User: My target is MarR, a multiple antibiotic resistance protein from Bacillota, and the site is a mostly helical patch of its surface.

Target sequence: MDDNKVSVQIKKTALVFDKISNQLLAPYGLSGSQFKILMVLYHAPMGSVRQIDIETKFAMTNPTVTGLVQKLEKSDLVTRIPHPQDKRSKILLLTDHAVEMKEELLALADALEFQMTKNLTEEECGQLSRLLQKISR

Starting 69-residue minibinder: MSKVERYLVEGREALRYSKDMKREMRLLGRLFRKALKELYKTDDSEFQDRAVNEFLRMMREALERAKAQ

Backbone model:
């Protein structure tokens, strides 16, 4: 494998991300995809996020997101209600239990960011972020 | 004692004596974020790992104790 190609380095870095996130999430029984959904909900006004918004943001299919949301419901972290104007659309809500976990789960996100970037300066992080955005557009 | 070590001590003391786990969870979150700013200034990987893991352990303990109440 040619370790010098940028594309290969990006993939290897994504695997490091997965390893660290799995280690951090294991005590909570959460997958990385479930965690991504929770992070969206924690950072949006309550009641403003529909299931379709998750599908669009992460380029996931409806059945994939439905399965993730069902697991979050079983864990008492999310509930769904029908959209008032379109019953086919579901609004995702955080439960009281998920609100109680917010500080801890946000701390996991901060820990993951630190583990990924601890060897970089603030300027290097900014440069890297800009370059990755150029690649991913 | 480094600032990170002082934050760790403060967090452990708060967890030991507190009866208000919601308040202590917010305090632990603040102390962790302060510690991370200081840890970015260090290059001792073992110390960095131990400090991060201990803060996360303390926050997990606070959450578990809140559920038991």
């Amino acid at each position: 494998m040619d370790d010098n190609k940028v594309s290969v380095q990006i993939k290897k870095t994504a695997l490091v991300f997965d390893k660290i996130s799995n280690q951090l999430l294991a005590p909570y029984g959460l997958s990385g995809s479930q965690f991504k959904i929770l992070m969206v909900l924690y950072h949006a006004p309550m009641g403003s996020v529909r299931q379709i918004d998750i599908e669009t943001k992460f380029a996931m299919t409806n059945p994939t997101v439905t399965g993730l949301v069902q697991k979050l419901e079983k864990s008492d972290l999310v509930t769904r209600i029908p959209h008032p104007q379109d019953k086919r659309s579901k609004i995702l809500l955080l439960t009281d239990h998920a609100v109680e976990m917010k500080e801890e789960l946000l701390a996991l996100a901060d820990a993951l960011e630190f583990q990924m970037t601890k060897n970089l300066t603030e300027e290097e992080c900014g440069q890297l972020s800009r370059l990755l955005q150029k690649i991913s557009r | 004692m480094s600032k990170v070590e002082r934050y760790l001590v403060e967090g452990r003391e708060a967890l030991r004596y507190s009866k208000d786990m919601k308040r202590e969870m917010r305090l632990l979150g603040r102390l962790f974020r302060k510690a991370l700013k200081e840890l970015y200034k260090t290059d001792d990987s073992e110390f960095q790992d131990r400090a991060v893991n201990e803060f996360l352990r303390m926050m997990r303990e606070a959450l578990e104790r809140a559920k038991a109440q």

Model: The binder's second and third helices lie across the target's acidic Glu103, Glu104 and Asp110 and nonpolar Ala107, Leu108, Ala111 and Phe114. All structures and outcomes here are computed predictions, plausible but unmeasured.

User: Binder Tyr40, in helix 2, touches target Phe114 and Lys118 and hydrogen-bonds to Thr117. Binder Met59, in helix 3, rests on target Glu103, Glu104 and Ala107. Would glutamine in place of Tyr40 and asparagine in place of Met59 give me a better binder?

Model: No, a worse one is predicted. The binder shifts, Gln40 keeps only target Phe114, and Asn59 just grazes target Tyr28 and Glu104. Lost nonpolar packing probably hurts, though either mutation could be responsible.

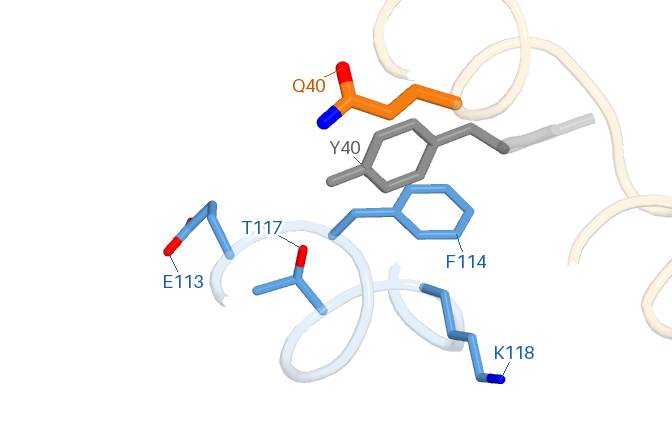
Glutamine (orange) in place of Tyr40 (gray), with target Phe114, Thr117 and Lys118 (blue). The close-ups each come from a single predicted structure, whose polar contacts are dashed; only those that persist from model to model count as bonds in the text.

User: Binder Arg60, in helix 3, meets target Tyr28 and makes a backbone hydrogen bond with Glu104. Would alanine in place of Arg60, with glycine in place of Met59, bind less well than the incumbent?

Model: Yes, far less well in the prediction, with no reliable placement. Both mutations strip away packing, and glycine may also destabilize the helix.

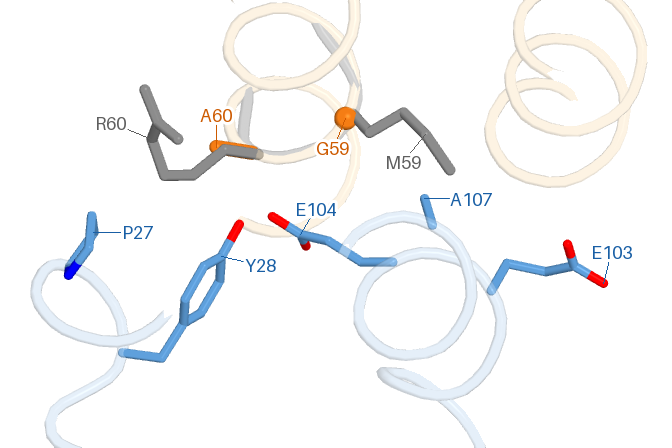
Glycine and alanine in place of Met59 and Arg60, overlaid on the earlier pose near target Tyr28 and Glu104.

User: Binder Leu36, in helix 2, touches target Asp110 and Phe114; Ser45, in helix 3, grazes target Lys118. Tighter or looser with phenylalanine in place of Leu36 and threonine in place of Ser45?

Model: Looser, as modelled. Phe36 adds target Glu113 and Thr45 makes no lasting contact, while binder Tyr40 loses its packing. The larger ring may displace it.

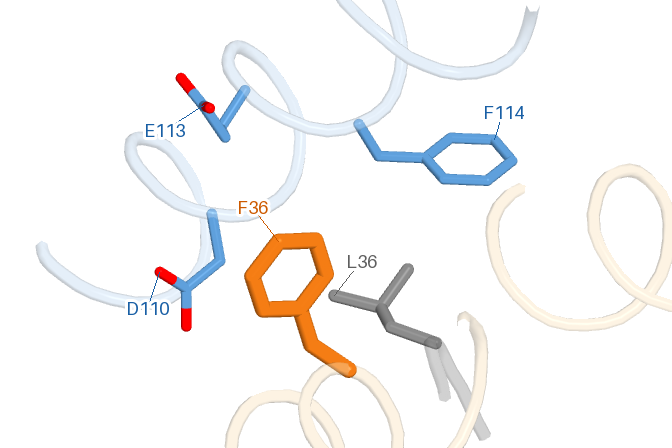
Phenylalanine in place of Leu36, with target Asp110, Glu113 and Phe114.

User: Binder Arg33, in helix 2, forms a salt bridge with target Glu103; Leu63, in helix 3, touches target Met101 and Glu104. Would valine in place of Arg33 and lysine in place of Leu63 improve things?

Model: No, predicted binding is far worse, with no convincing pose. Removing a charge pair and putting charge at a packing position may both contribute.

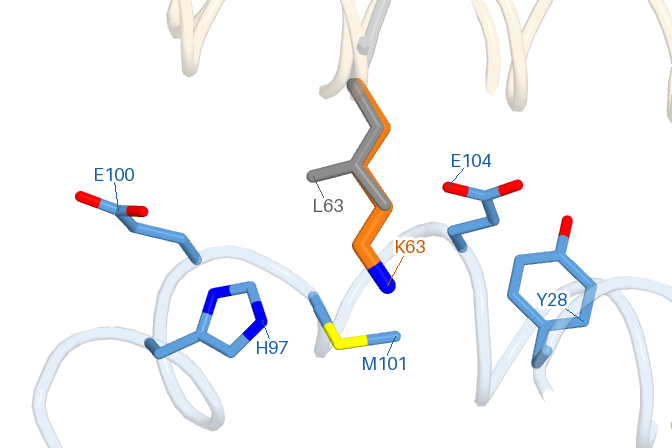
Lysine in place of Leu63, overlaid on the earlier pose near target Met101 and Glu104.

User: Binder Leu39, in helix 2, leans on target Phe114. Would the mutant with phenylalanine in place of Leu39 bind less well?

Model: Yes, that is the prediction. The ring still meets target Phe114, but the binder shifts and its Leu56 leaves target Ala107 and Leu108. Leucine's smaller shape probably fits better.

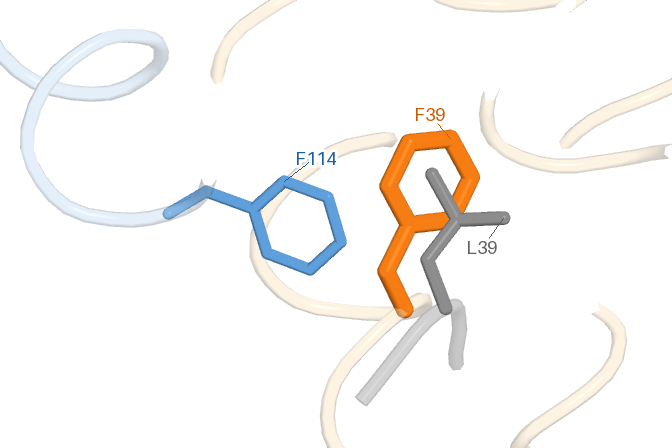
Phenylalanine in place of Leu39, with target Phe114.

User: Binder Lys67, in helix 3, touches target His97. Tighter or looser with tyrosine in place of both Lys67 and Leu36?

Model: Looser, by prediction. Tyr67 keeps target His97 and Tyr36 adds target Glu113. Binder Tyr40 again loses its packing, suggesting that rings crowd position 36.

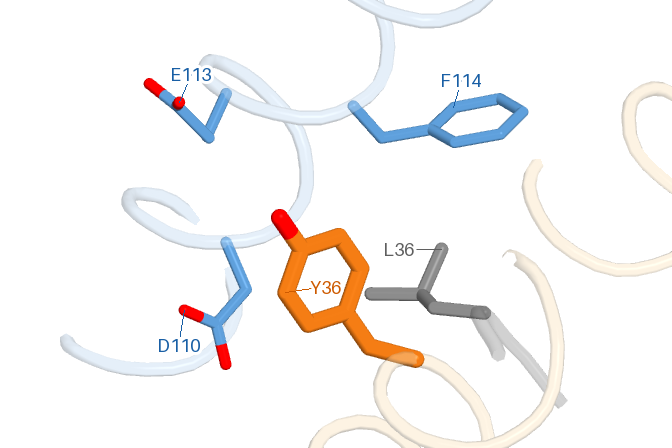
Tyrosine in place of Leu36, with target Asp110, Glu113 and Phe114.

User: Would ordering methionine in place of Tyr40, the partner of target Phe114, Thr117 and Lys118, give me a better binder?

Model: Yes, a better one is predicted, and it becomes the incumbent. Met40 touches only target Phe114, but the pose shifts, bringing binder Arg30 onto target Glu103 and binder Arg33 onto target Leu106 and Ala107. Weaker mutants gain these contacts too, so they do not explain the improvement.

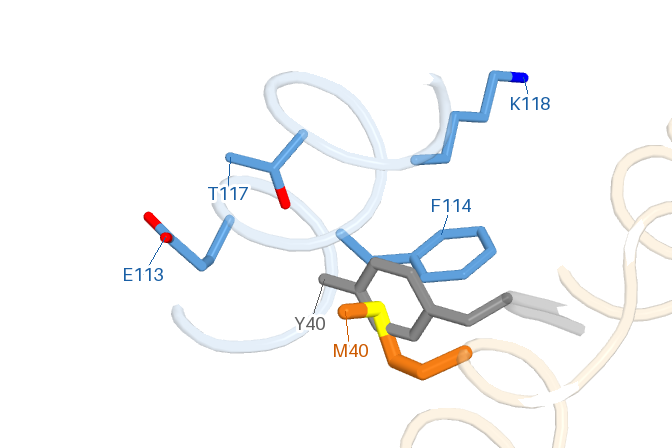
Methionine in place of Tyr40, with target Phe114, Thr117 and Lys118.

User: Binder Met59 now lies against target Glu104 and Leu108, and helix 2's Arg30 against target Glu103. Would tyrosine in place of Arg30 and arginine in place of Met59 weaken binding?

Model: Yes, greatly, as computed. Tyr30 has no stable contact, while Arg59 hydrogen-bonds to target Tyr28 and the Glu104 backbone but leaves Leu108. The polar bonds apparently cannot repay the lost packing.

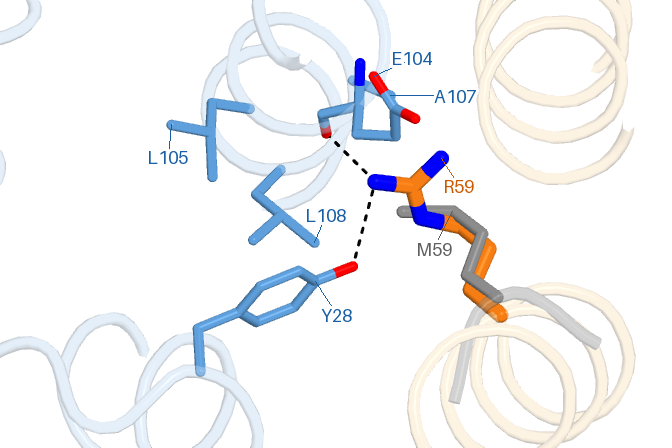
Arginine in place of Met59, with target Tyr28, Glu104 and Leu108.

User: Binder Leu36 now touches target Asp110, Ala111 and Phe114; Leu56, in helix 3, touches target Leu24. Tighter or looser with proline in place of Leu36 and glycine in place of Leu56?

Model: Far looser in the model, without a dependable pose. Both replacements tend to disrupt helices, so the fold itself may suffer.

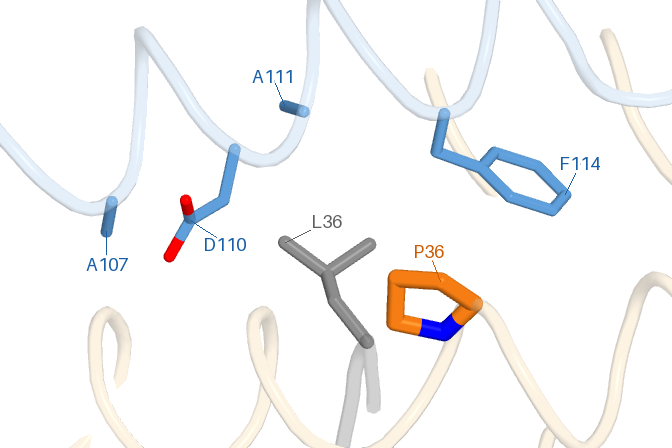
Proline in place of Leu36, overlaid on the earlier pose near target Asp110, Ala111 and Phe114.

User: Binder Met25, in helix 2, touches target Glu104; Ala66, in helix 3, has no regular partner. Would arginine in place of Met25 and glutamate in place of Ala66 make a better binder?

Model: Yes, predicted binding improves, and both carry forward. Arg25 keeps the packing on target Glu104 and adds a salt bridge. That charge pair is the likely reason, though Glu66, with no lasting contact, could help indirectly.

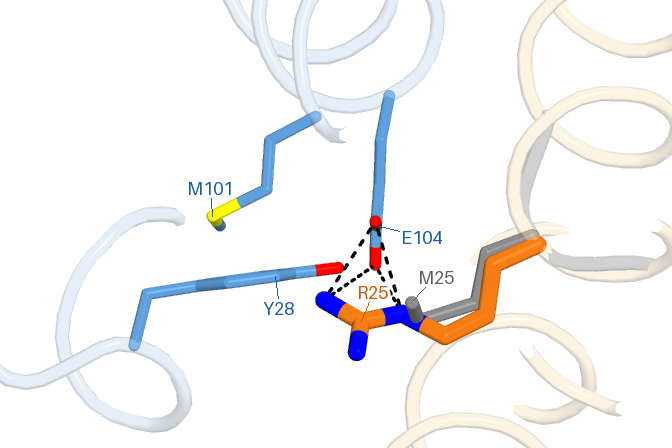
Arginine in place of Met25, with target Tyr28, Met101 and Glu104.

User: Binder Glu24, in helix 2, lacks a consistent contact, and Met40 touches target Phe114. Would valine in place of Glu24 and tyrosine in place of Met40 bind less well?

Model: No, this mutant is expected to bind better and becomes the incumbent. Tyr40 keeps target Phe114 and regains the hydrogen bond to Thr117, while Val24 finds no partner. The bond may help, but methionine beats tyrosine in the starting design, so Val24 or the changed surroundings may matter.

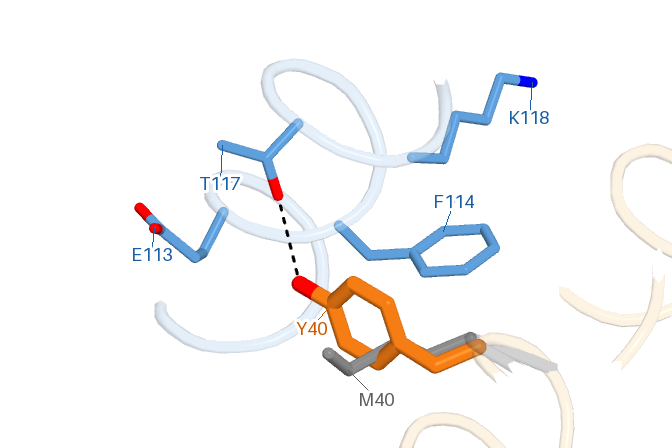
Tyrosine in place of Met40, with target Phe114 and Thr117.

User: Binder Arg25 pairs with target Glu104; Gln48, in helix 3, touches target Phe114. Tighter or looser with tyrosine in place of each?

Model: Much looser, the prediction says, with no trustworthy placement. The lost charge pair, the added bulk or both could be responsible.

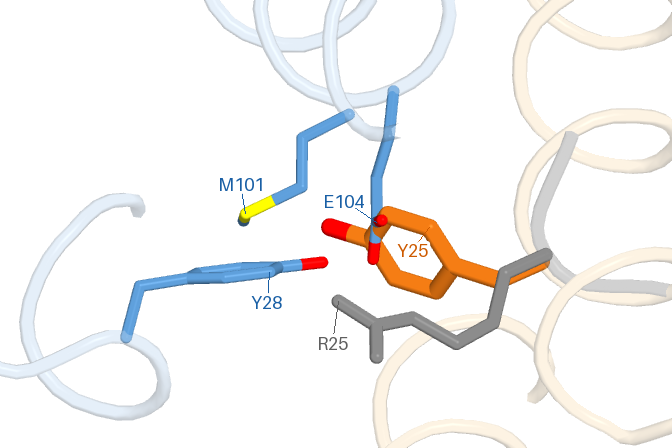
Tyrosine in place of Arg25, overlaid on the earlier pose near target Glu104.

User: Binder Phe32, in helix 2, covers target Ala107 and Ala111. Would valine in place of Phe32 be an improvement?

Model: No, it is predicted to bind worse. Valine reaches only target Ala107, and is probably too short to span both small alanines.

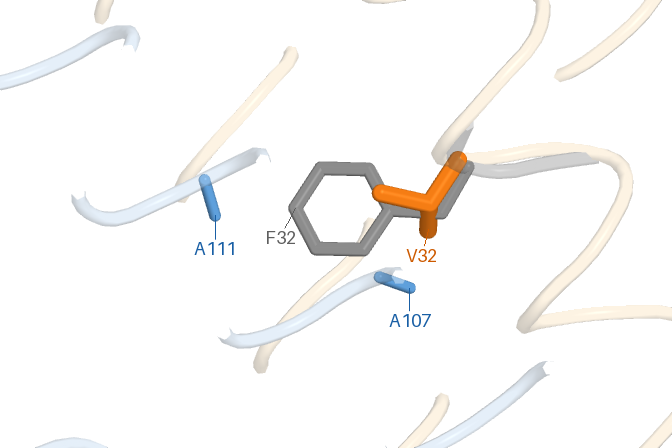
Valine in place of Phe32, with target Ala107 and Ala111.

User: Binder Gly29, in helix 2, skims target Glu103, Glu104 and Ala107; binder Tyr40 holds target Phe114 and Thr117. Would alanine in place of Gly29 and arginine in place of Tyr40 bind less well?

Model: No, about as well by prediction, so the incumbent stays. Arg40 keeps both of tyrosine's contacts. Ala29 settles against target Glu103 and Glu104, perhaps offsetting packing lost on Ala107 and Leu108.

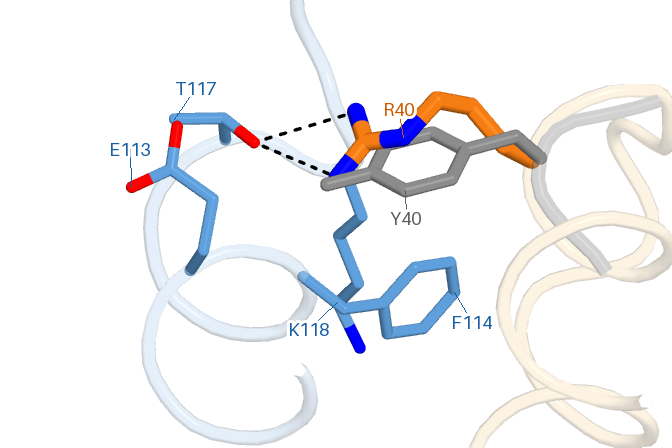
Arginine in place of Tyr40, with target Phe114 and Thr117.

User: Binder Arg33 now bridges target Glu103 and Asp110 and lies over Leu106 and Ala107; binder Gln48 still meets target Phe114. Tighter or looser with lysine in place of Arg33 and arginine in place of Gln48?

Model: Looser, as computed. Arg48 adds packing and a hydrogen bond to target Lys118, but Lys33 loses target Asp110. Arginine's broader charged group probably spans the two acids better.

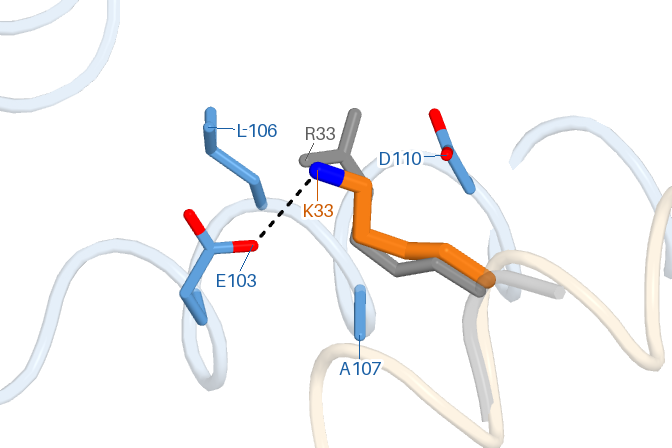
Lysine in place of Arg33, with target Glu103 and Asp110.

User: Would aspartate in place of Tyr40, at target Phe114 and Thr117, and phenylalanine in place of Met59, at target Glu104 and Leu108, give a better binder?

Model: No, a far worse one is expected. Asp40 scarcely reaches target Phe114, and Phe59 keeps only target Glu104. A short acid probably suits the aromatic surface poorly, and a rigid ring may fit less well than flexible methionine.

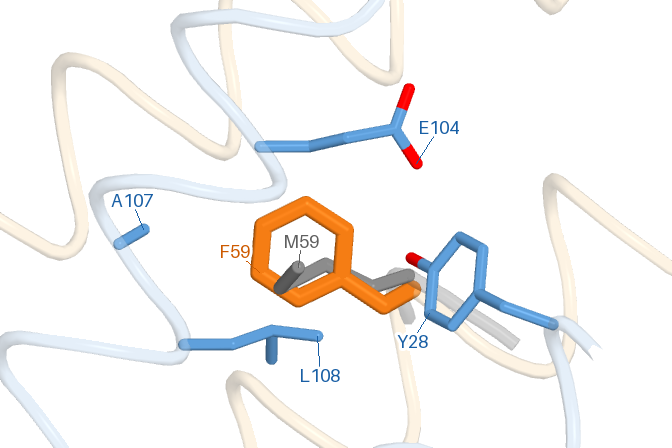
Phenylalanine in place of Met59, with target Glu104 and Leu108.

User: Would glutamine in place of Arg25, the salt-bridge partner of target Glu104, weaken binding?

Model: Yes, sharply, in the prediction. Gln25 loses target Glu104 and only brushes Glu100 and Glu103. This lone mutation suggests that arginine's reach and charge matter here.

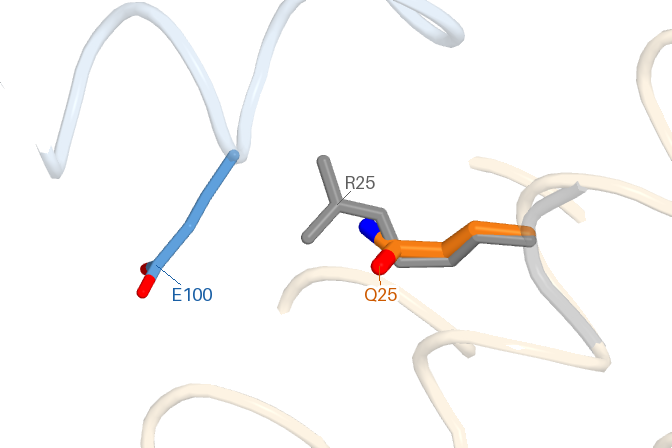
Glutamine in place of Arg25 near target Glu100, with the old binder overlaid on the new pose.

User: Binder Ser18, in a loop, has no persistent contact, and Gly29 only skims the target. Tighter or looser with asparagine in place of Ser18 and alanine in place of Gly29?

Model: Far looser, as modelled, with no credible pose to explain why. Ala29 is tolerated alongside Arg40, so the loop mutation or this pairing may be at fault.

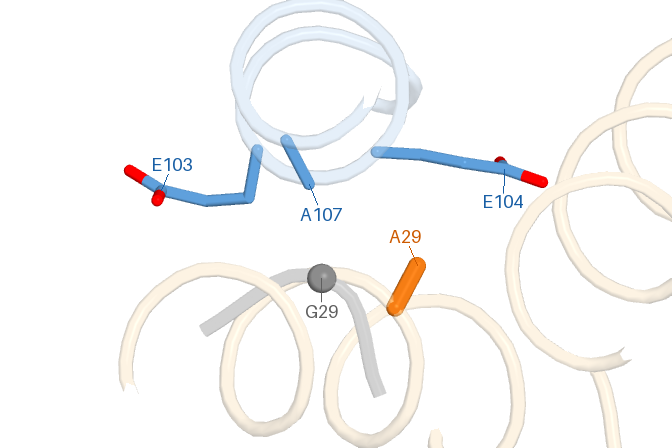
Alanine in place of Gly29, overlaid on the earlier pose near target Glu103, Glu104 and Ala107.

User: Which design comes out best, and what does this target want?

Model: The best has valine in place of Glu24, arginine in place of Met25 and glutamate in place of Ala66, with Tyr40 restored. It is predicted to bind far better than the start.

Final sequence: MSKVERYLVEGREALRYSKDMKRVRRLLGRLFRKALKELYKTDDSEFQDRAVNEFLRMMREALEREKAQ

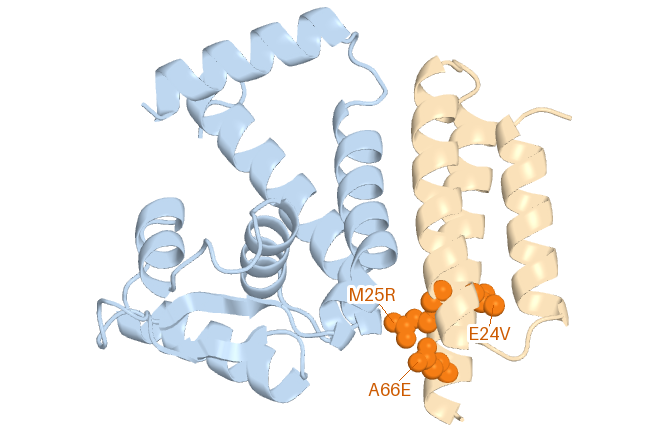
The final complex, with the target pale blue, the binder pale orange and side chains that differ from the start as orange spheres.

The predictions favor arginines facing the target's acids: binder Arg25 at target Glu104, and binder Arg33 between target Glu103 and Asp110. They favor a large nonpolar side chain at binder position 32 over the target's alanines, leucines at 36 and 39 against target Phe114, and flexible methionine at 59 reaching target Leu108. Binder position 40 accepts tyrosine, methionine or arginine against target Phe114, depending on context.

They disfavor rings at binder positions 36 and 39, a small residue at 32, and losing either key arginine. Mutants that put proline or glycine into the helices, or glutamine or aspartate at 40, also fare poorly, though those changes appear only alongside other mutations.